The target is a phage tail protein from Enterobacteriaceae, possibly a single domain of it. Its site comprised a strand-and-helix surface with exposed hydrophobic side chains and a neighbouring acidic stretch.

Target sequence: MENYYYSPKENIFYPTSIRRLYEQANSWPSECTPVSDAIFEEFSDIPKGKQRIVGKDGMPALIDIPIKE

Starting antibody Fv: VH: QVQLQQSGPGLVKPSQTLSLTCGISGDSITTSGTKWNWLRQSPSRGLEWLGRTYYRGSWINDYAVSMKSRITINPDTSRNQFSLQLNSVTPEDTAVYYCARVARSFVDGSFIIDQVWGRGTLVTVSS VL: QSVLTQPPSASGTPGQRVTISCSGSSSNFANTPVNWYQQVPGKPPKLLIYYNLVRPSGVSDRFSGSKSGTSASLAISGLQSEDEADYYCEAKGPNGNYFVFGGGTKLTVL

Predicted complex (target, then binder):
Amino acid sequence: MENYYYSPKENIFYPTSIRRLYEQANSWPSECTPVSDAIFEEFSDIPKGKQRIVGKDGMPALIDIPIKE
Amino acid sequence: QVQLQQSGPGLVKPSQTLSLTCGISGDSITTSGTKWNWLRQSPSRGLEWLGRTYYRGSWINDYAVSMKSRITINPDTSRNQFSLQLNSVTPEDTAVYYCARVARSFVDGSFIIDQVWGRGTLVTVSS
Amino acid sequence: QSVLTQPPSASGTPGQRVTISCSGSSSNFANTPVNWYQQVPGKPPKLLIYYNLVRPSGVSDRFSGSKSGTSASLAISGLQSEDEADYYCEAKGPNGNYFVFGGGTKLTVL
């Protein structure tokens, strides 16, 4: 069992263990996929000059953005 | 239980380096899923995150963009502590400085975010 | 000047329900979980709510959180005198700023 889900529509990670609480609040995403801890660790924090996007395969990806001054 | 003990001088002159240390008891600085943070709080700026250090096969440091040119956070595994150095301080760096342990863990299959904060250290930057 | 906006103050009488709002102007905020902290004078902030609505162990169920789009809310039911404190929202920022705090709300219990 994976510890996280990724919602491509929302571009957000959710811990699996809080799913019931989110469902009670009508806040659990309608489409989401379990993901590895490694994917969560790599993509959850977004460094300077990057943004997280939804890749073509429905998995997260980081791309460069123009640096704001 | 995990406790954080802050130490360092409370008065620093402008242009000097602010140095603080956070000692850790009840946990190891290399514990997986745990990140070691410095923050500060002042009336004019409110609560600000400064940066963190953590171990993932090697040491990783993340610094707030506004601080990146002046800040260094160093882990010390032998003393189980981590430090903050902030160079070239001005009176606007006057604040209460906090260290904080932010951990994710799984207890009985439940994901938990757990935080422990130090008591805070007032640092005044004044000539 | 914070990217997360909170009212500077809120008030209520014992037994009432009070809400404290937090809004973000960036599109990233809509897709970012919000945490809430309580700070009693003279003490460090204490995590009260994480991932919008989850309470850590030891936090009273009188505290609840919600988030809808660009607005998050902390609710305190059955208001008690010890709830008088400063409250901060916090969310992960995109550009390497992994903790971004609101300006804080001073809650007064009348």

H: and L: mark the antibody's heavy and light chains, each numbered sequentially, and unprefixed residues belong to the target. Every structure and every gain, loss or tie described here was computed, not measured. Each step modified the parent, the best design up to that point.

The first step combined L:Val54Ile and L:Pro94Ala. The CDR-L2 valine had rested against Ile18 and Leu21, while the CDR-L3 proline grazed Ile46. The binder ended up with worse predicted binding and could not be placed reliably. Isoleucine may have crowded the helix, though its effect was not isolated.

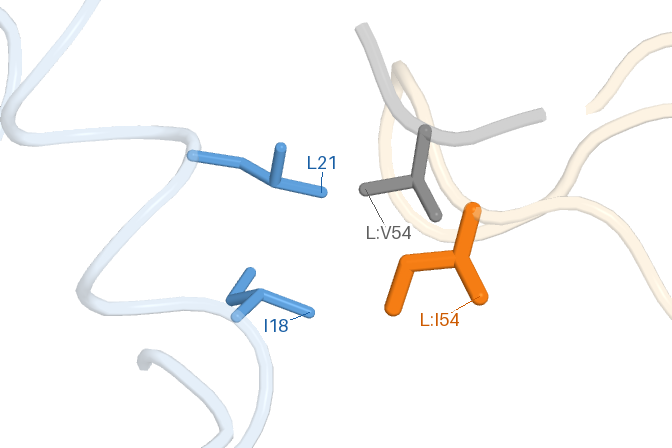
L:Val54Ile beside Ile18 and Leu21, with the old side chain gray, the new one orange and target residues blue. The close-ups each come from a single predicted structure, whose polar contacts are dashed; only those that persist from model to model count as bonds in the text.

H:Arg56Asp came with H:Phe111Trp. The CDR-H2 arginine had brushed Glu41; the CDR-H3 phenylalanine lay against Tyr4 and Pro15, its backbone hydrogen-bonded to Ser17. The modelled bond with the target was weaker than the parent's, and the pose was uncertain. Aspartate was plausibly repelled by the acidic stretch.

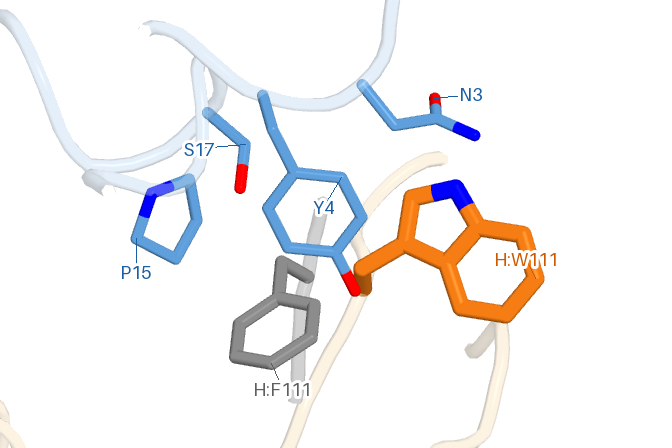
H:Phe111Trp near Asn3, Tyr4, Pro15 and Ser17, with the variant superposed on the parent's pose.

H:Ser110Ala and L:Gly96Ser altered a CDR-H3 serine that skimmed Ser17 and a CDR-L3 glycine that shared a backbone hydrogen bond with Ile46. The pair raised predicted affinity greatly, and the variant became the parent. The alanine still skimmed Ser17, and the new serine made no lasting contact. At Asp45, H:Tyr54 gained packing and H:Arg56 both packing and a salt bridge, while L:Lys92 lost its salt bridge and L:Tyr98 came away from Asp45 and Ile46. The benefit may have come from this handover to the heavy chain.

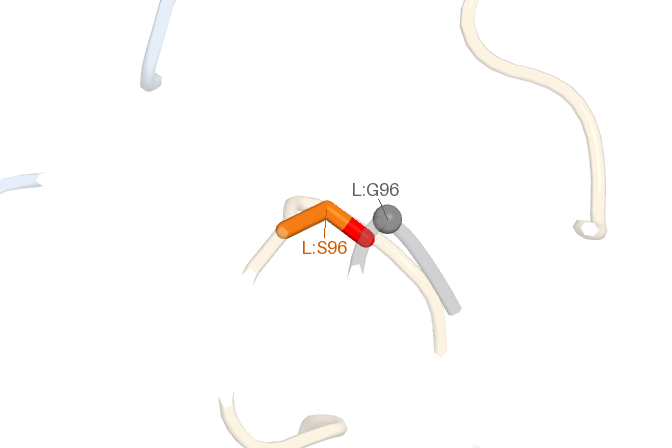
L:Gly96Ser, with the parent superposed on the variant's pose and no target residue close enough to draw.

H:Val102Thr was then paired with H:Phe111Trp. The CDR-H3 valine had no stable target contact, and the phenylalanine still met Tyr4, Pro15 and Ser17. Per the model, the pair probably lowered affinity sharply, and it was dropped. No dependable pose emerged, so contacts could not explain the loss.

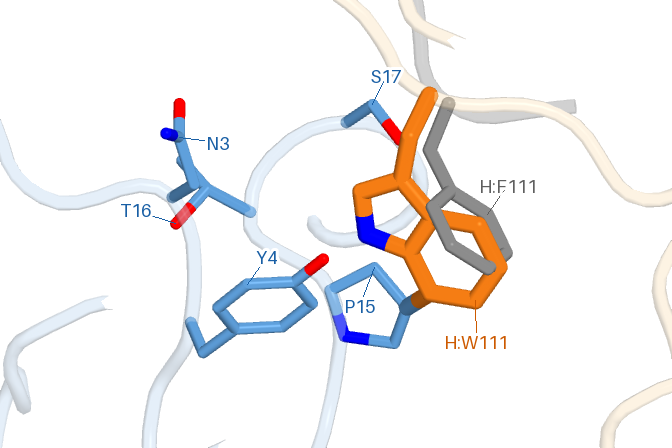
H:Phe111Trp with Asn3, Tyr4, Pro15, Thr16 and Ser17.

L:Tyr51Lys and L:Asn52Leu changed adjacent CDR-L2 residues. The tyrosine had covered Tyr14, Pro15 and Ile18, hydrogen-bonding to the Phe13 backbone and, through its own backbone, to Tyr22; the asparagine also bonded to Tyr22. This binder was expected to bind far less avidly than the parent, and its placement was unresolved. Removing a ring from a hydrophobic patch along with two side-chain hydrogen bonds was the likely cost.

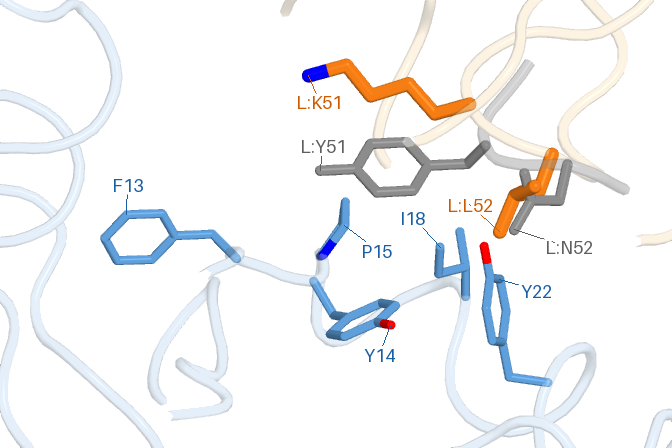
L:Tyr51Lys and L:Asn52Leu near Phe13, Tyr14, Pro15, Ile18 and Tyr22, with the variant superposed on the parent's pose.

The next step joined H:Val102Thr, at a position still away from the target, to L:Asn31Pro in CDR-L1, where asparagine leaned on Glu10. Predicted binding improved, and both were carried forward. Proline kept the Glu10 contact and threonine made none. L:Asn95 gained a hydrogen bond to the Arg52 backbone, while H:Arg56 stopped packing against Asp45. An indirect change in loop shape was a possible cause.

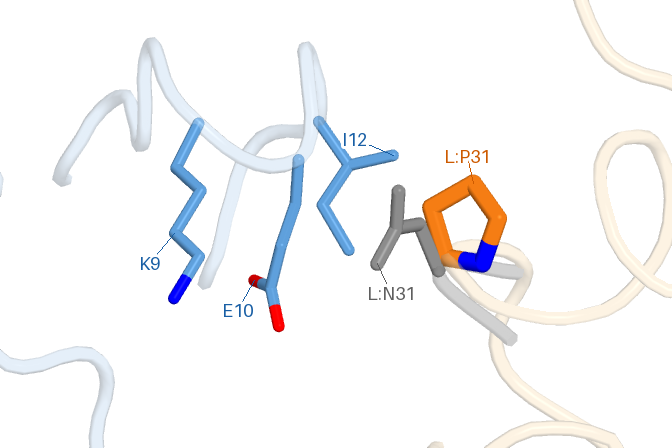
L:Asn31Pro with Lys9, Glu10 and Ile12.

H:Phe111Trp, the reversion L:Pro31Asn and L:Pro33Ile came together. The phenylalanine had sat on Tyr4 and Pro15, and the CDR-L1 prolines on Glu10 and Ile12 respectively. The binder ended up binding better in the model and became the parent. Tryptophan kept the old contacts and added a hydrogen bond to Tyr4, which its ring NH makes possible. Asparagine bonded to the Glu10 backbone, and isoleucine gave Ile12 a branched hydrophobic partner. L:Tyr51 gained packing on Phe13 and L:Pro94 on Asn11, while L:Asn97 left Ile46. No substitution could be credited alone, and tryptophan's presence in two earlier losses suggested that context mattered.

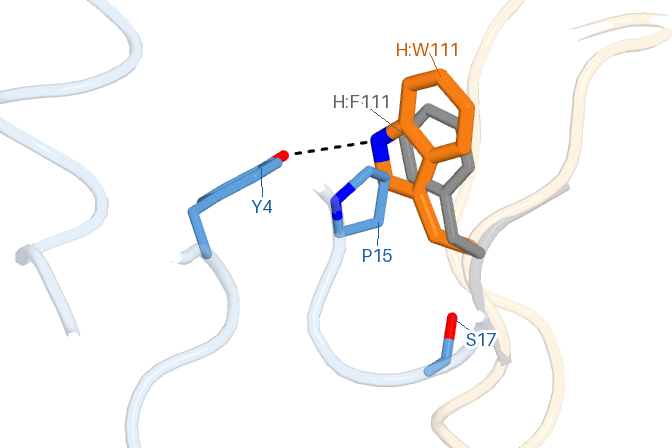
H:Phe111Trp with Tyr4, Pro15 and Ser17.

H:Tyr54Arg and H:Arg56Tyr swapped two CDR-H2 side chains. The tyrosine had lain against Asp45, while the arginine formed salt bridges with Glu41 and Asp45 and a hydrogen bond to the Glu41 backbone. The computed bond was weaker than in the parent. The relocated arginine only grazed Asp45 and Ile46, and the tyrosine found no regular partner. Net charge was unchanged, so its placement apparently mattered.

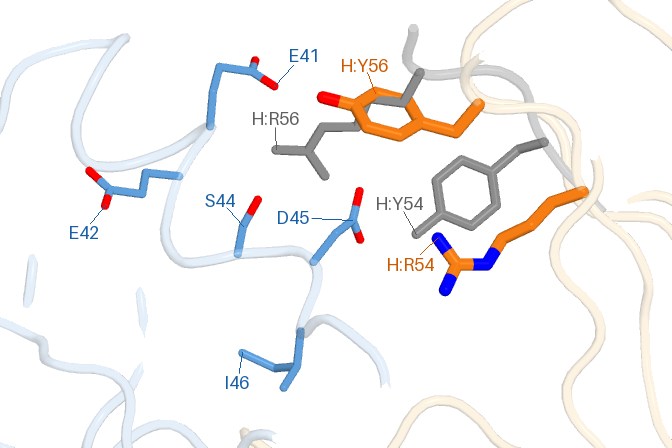
H:Arg56Tyr and H:Tyr54Arg with Glu41, Glu42, Ser44, Asp45 and Ile46.

L:Tyr51Phe removed the hydroxyl that reached the Phe13 backbone, and L:Asn95Lys replaced a CDR-L3 residue that touched Gln51 and Arg52. Together they lowered predicted affinity. Phenylalanine lost both the bond and the packing with Phe13, and lysine kept only Gln51. H:Phe106 also left Asn3, and H:Trp111 left Pro15. The loss of two hydrogen bonds to the target's backbone probably contributed.

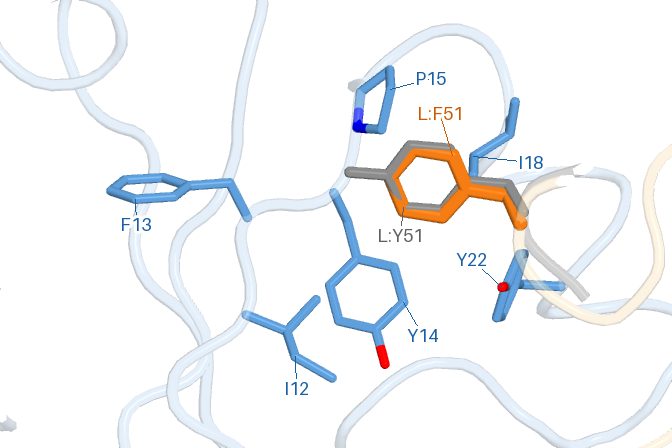
L:Tyr51Phe with Ile12, Phe13, Tyr14, Pro15, Ile18 and Tyr22.

H:Lys35Arg changed a CDR-H1 salt-bridge partner of Asp45, and L:Pro94Ala a residue resting on Asn11. Per the model, affinity probably stayed about the same, and the parent was retained. Both contacts survived, alanine added a backbone hydrogen bond to Arg52, and L:Asn97 regained Ile46. However, H:Arg56 lost its bridge to Asp45 and L:Asn95 left Gln51, so gains and losses may have cancelled.

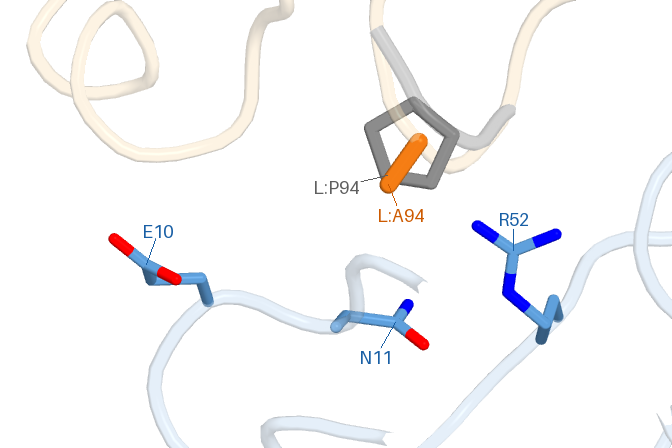
L:Pro94Ala with Glu10, Asn11 and Arg52.

H:Arg52Leu, H:Arg104Asn and L:Tyr51Leu followed. The first arginine, in CDR-H2, had only brushed Asp45; the second, in CDR-H3, lay on Phe40 and paired with Glu41; the tyrosine spanned Phe13 to Tyr22. The variant was predicted to bind far less avidly than the parent. Neither heavy-chain replacement held a contact, H:Tyr54 left Asp45, and the light-chain leucine lost Phe13 and Tyr14. A new L:Pro94 backbone bond to Arg52 seemingly could not offset the missing charges and ring.

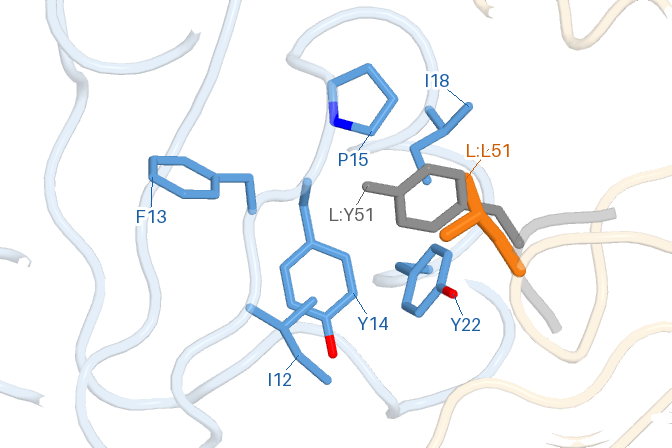
L:Tyr51Leu with Ile12, Phe13, Tyr14, Pro15, Ile18 and Tyr22.

L:Pro94Ile and L:Asn97Tyr enlarged two CDR-L3 residues, the first touching Asn11 and the second without a stable contact. Modelled binding weakened. Isoleucine still met Asn11 and tyrosine added a hydrogen bond to the Ile46 backbone, so the contacts did not explain the result.

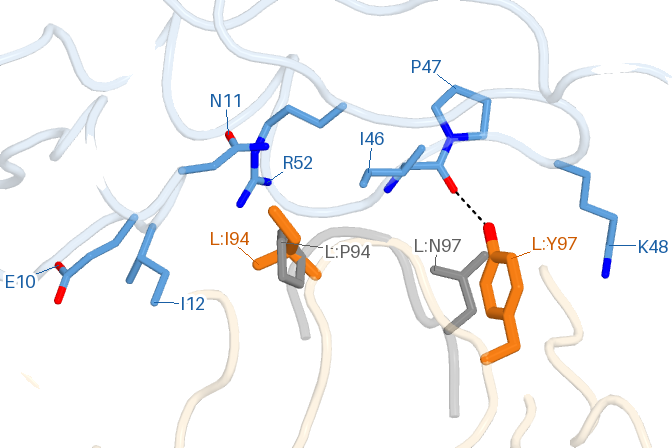
L:Pro94Ile and L:Asn97Tyr with Glu10, Asn11, Ile12, Ile46, Pro47, Lys48 and Arg52.

H:Phe106Leu and L:Pro94Arg replaced the CDR-H3 partner of Asn3 and the CDR-L3 partner of Asn11. The binder ended up with poorer predicted binding. Leucine retained Asn3, but arginine made no lasting contact, and the hydrogen bonds from L:Asn31 to Glu10 and L:Asn95 to Arg52 disappeared. A long, positive side chain may have been ill suited to a position near Arg52.

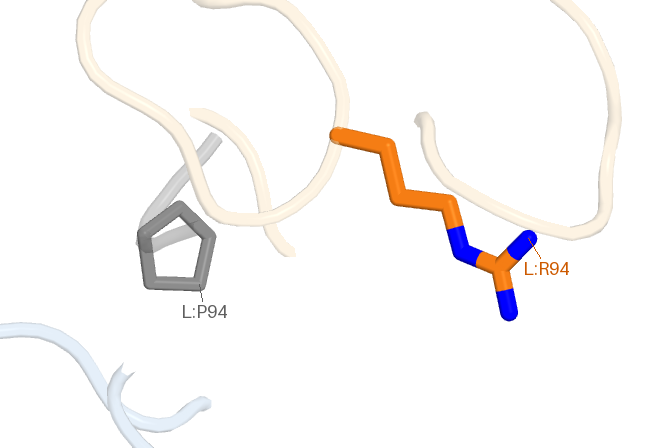
L:Pro94Arg, with the parent superposed on the variant's pose and no target residue close enough to draw.

H:Trp111Pro, L:Asn31Pro and L:Pro94Lys changed the residues that bonded to Tyr4, bonded to Glu10 and touched Asn11, respectively. The computed bond was weaker than the parent's, and the pose moved. The heavy-chain proline contacted Asn3, Tyr4 and Ser17 but lost Pro15 and the Tyr4 hydrogen bond. Both light-chain replacements lost contact, L:Thr32 settled against Glu10 and Ile12, and L:Tyr51 stopped packing on Phe13. Losing the large ring plausibly loosened the fit.

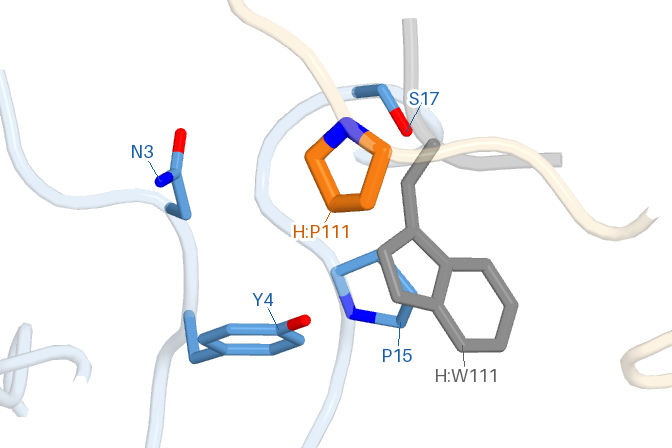
H:Trp111Pro with Asn3, Tyr4, Pro15 and Ser17.

H:Asn61Ile altered a CDR-H2 residue whose backbone bonded to Lys48, and H:Ala110Leu one that skimmed Ser17. They left predicted affinity about unchanged and were not kept. Both contacts persisted, presumably because neither depended much on the side chain.

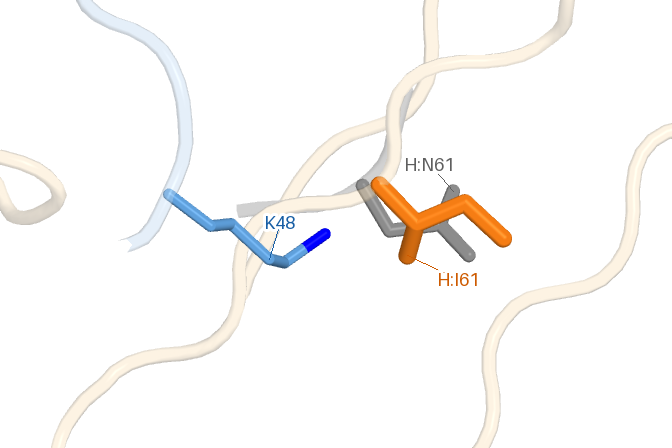
H:Asn61Ile with Lys48.

H:Gly109Arg, L:Asn31His and L:Leu53Ser replaced a CDR-H3 glycine grazing Ser17, the asparagine bonded to Glu10 and a CDR-L2 leucine lying on Leu21 and Tyr22. Per the model, they probably lowered affinity steeply, and no reliable pose was found. Serine may have left the hydrophobic helix face uncovered, or arginine may have distorted its loop.

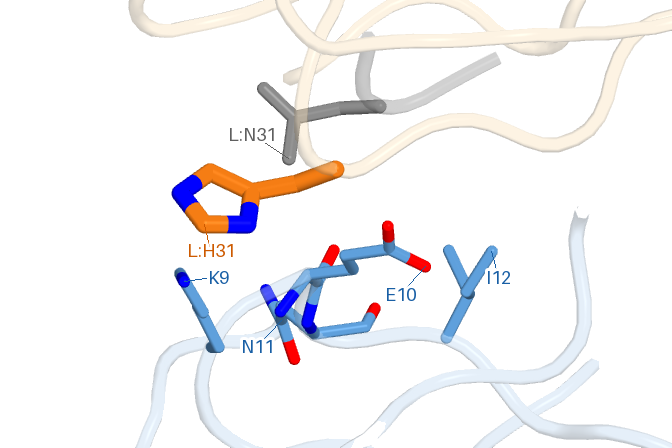
L:Asn31His with Lys9, Glu10, Asn11 and Ile12.

The best design came from the seventh step and carried H:Val102Thr, H:Ser110Ala, H:Phe111Trp, L:Pro33Ile and L:Gly96Ser. It was predicted to bind far better than the start, with a confidently modelled interface.

Final design: VH: QVQLQQSGPGLVKPSQTLSLTCGISGDSITTSGTKWNWLRQSPSRGLEWLGRTYYRGSWINDYAVSMKSRITINPDTSRNQFSLQLNSVTPEDTAVYYCARTARSFVDGAWIIDQVWGRGTLVTVSS VL: QSVLTQPPSASGTPGQRVTISCSGSSSNFANTIVNWYQQVPGKPPKLLIYYNLVRPSGVSDRFSGSKSGTSASLAISGLQSEDEADYYCEAKGPNSNYFVFGGGTKLTVL

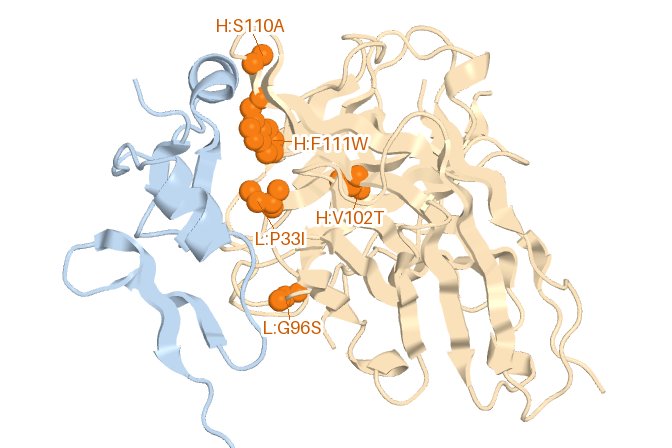
The final complex, with the target pale blue, the binder pale orange and side chains that differ from the start as orange spheres.

Overall, the predictions favored a binder that covered the hydrophobic surface and met the acidic stretch with well-placed positive charge. That meant tyrosine at L:51 across Phe13 to Ile18, a large aromatic at H:111 over Tyr4 and Pro15, and aliphatic side chains at L:33, L:53 and L:54 against Ile12, Leu21 and Ile18. Glu41 and Asp45 were served by arginines at H:56 and H:104 and either basic residue at H:35, with tyrosine at H:54 alongside. Asparagines at L:31, L:52 and L:95 supplied hydrogen bonds, while H:61 and H:110 appeared tolerant. The predictions disfavored replacing L:Tyr51, removing or relocating the arginines facing the acidic stretch, and putting bulky or basic residues at L:94, although each of these was tested only alongside other substitutions.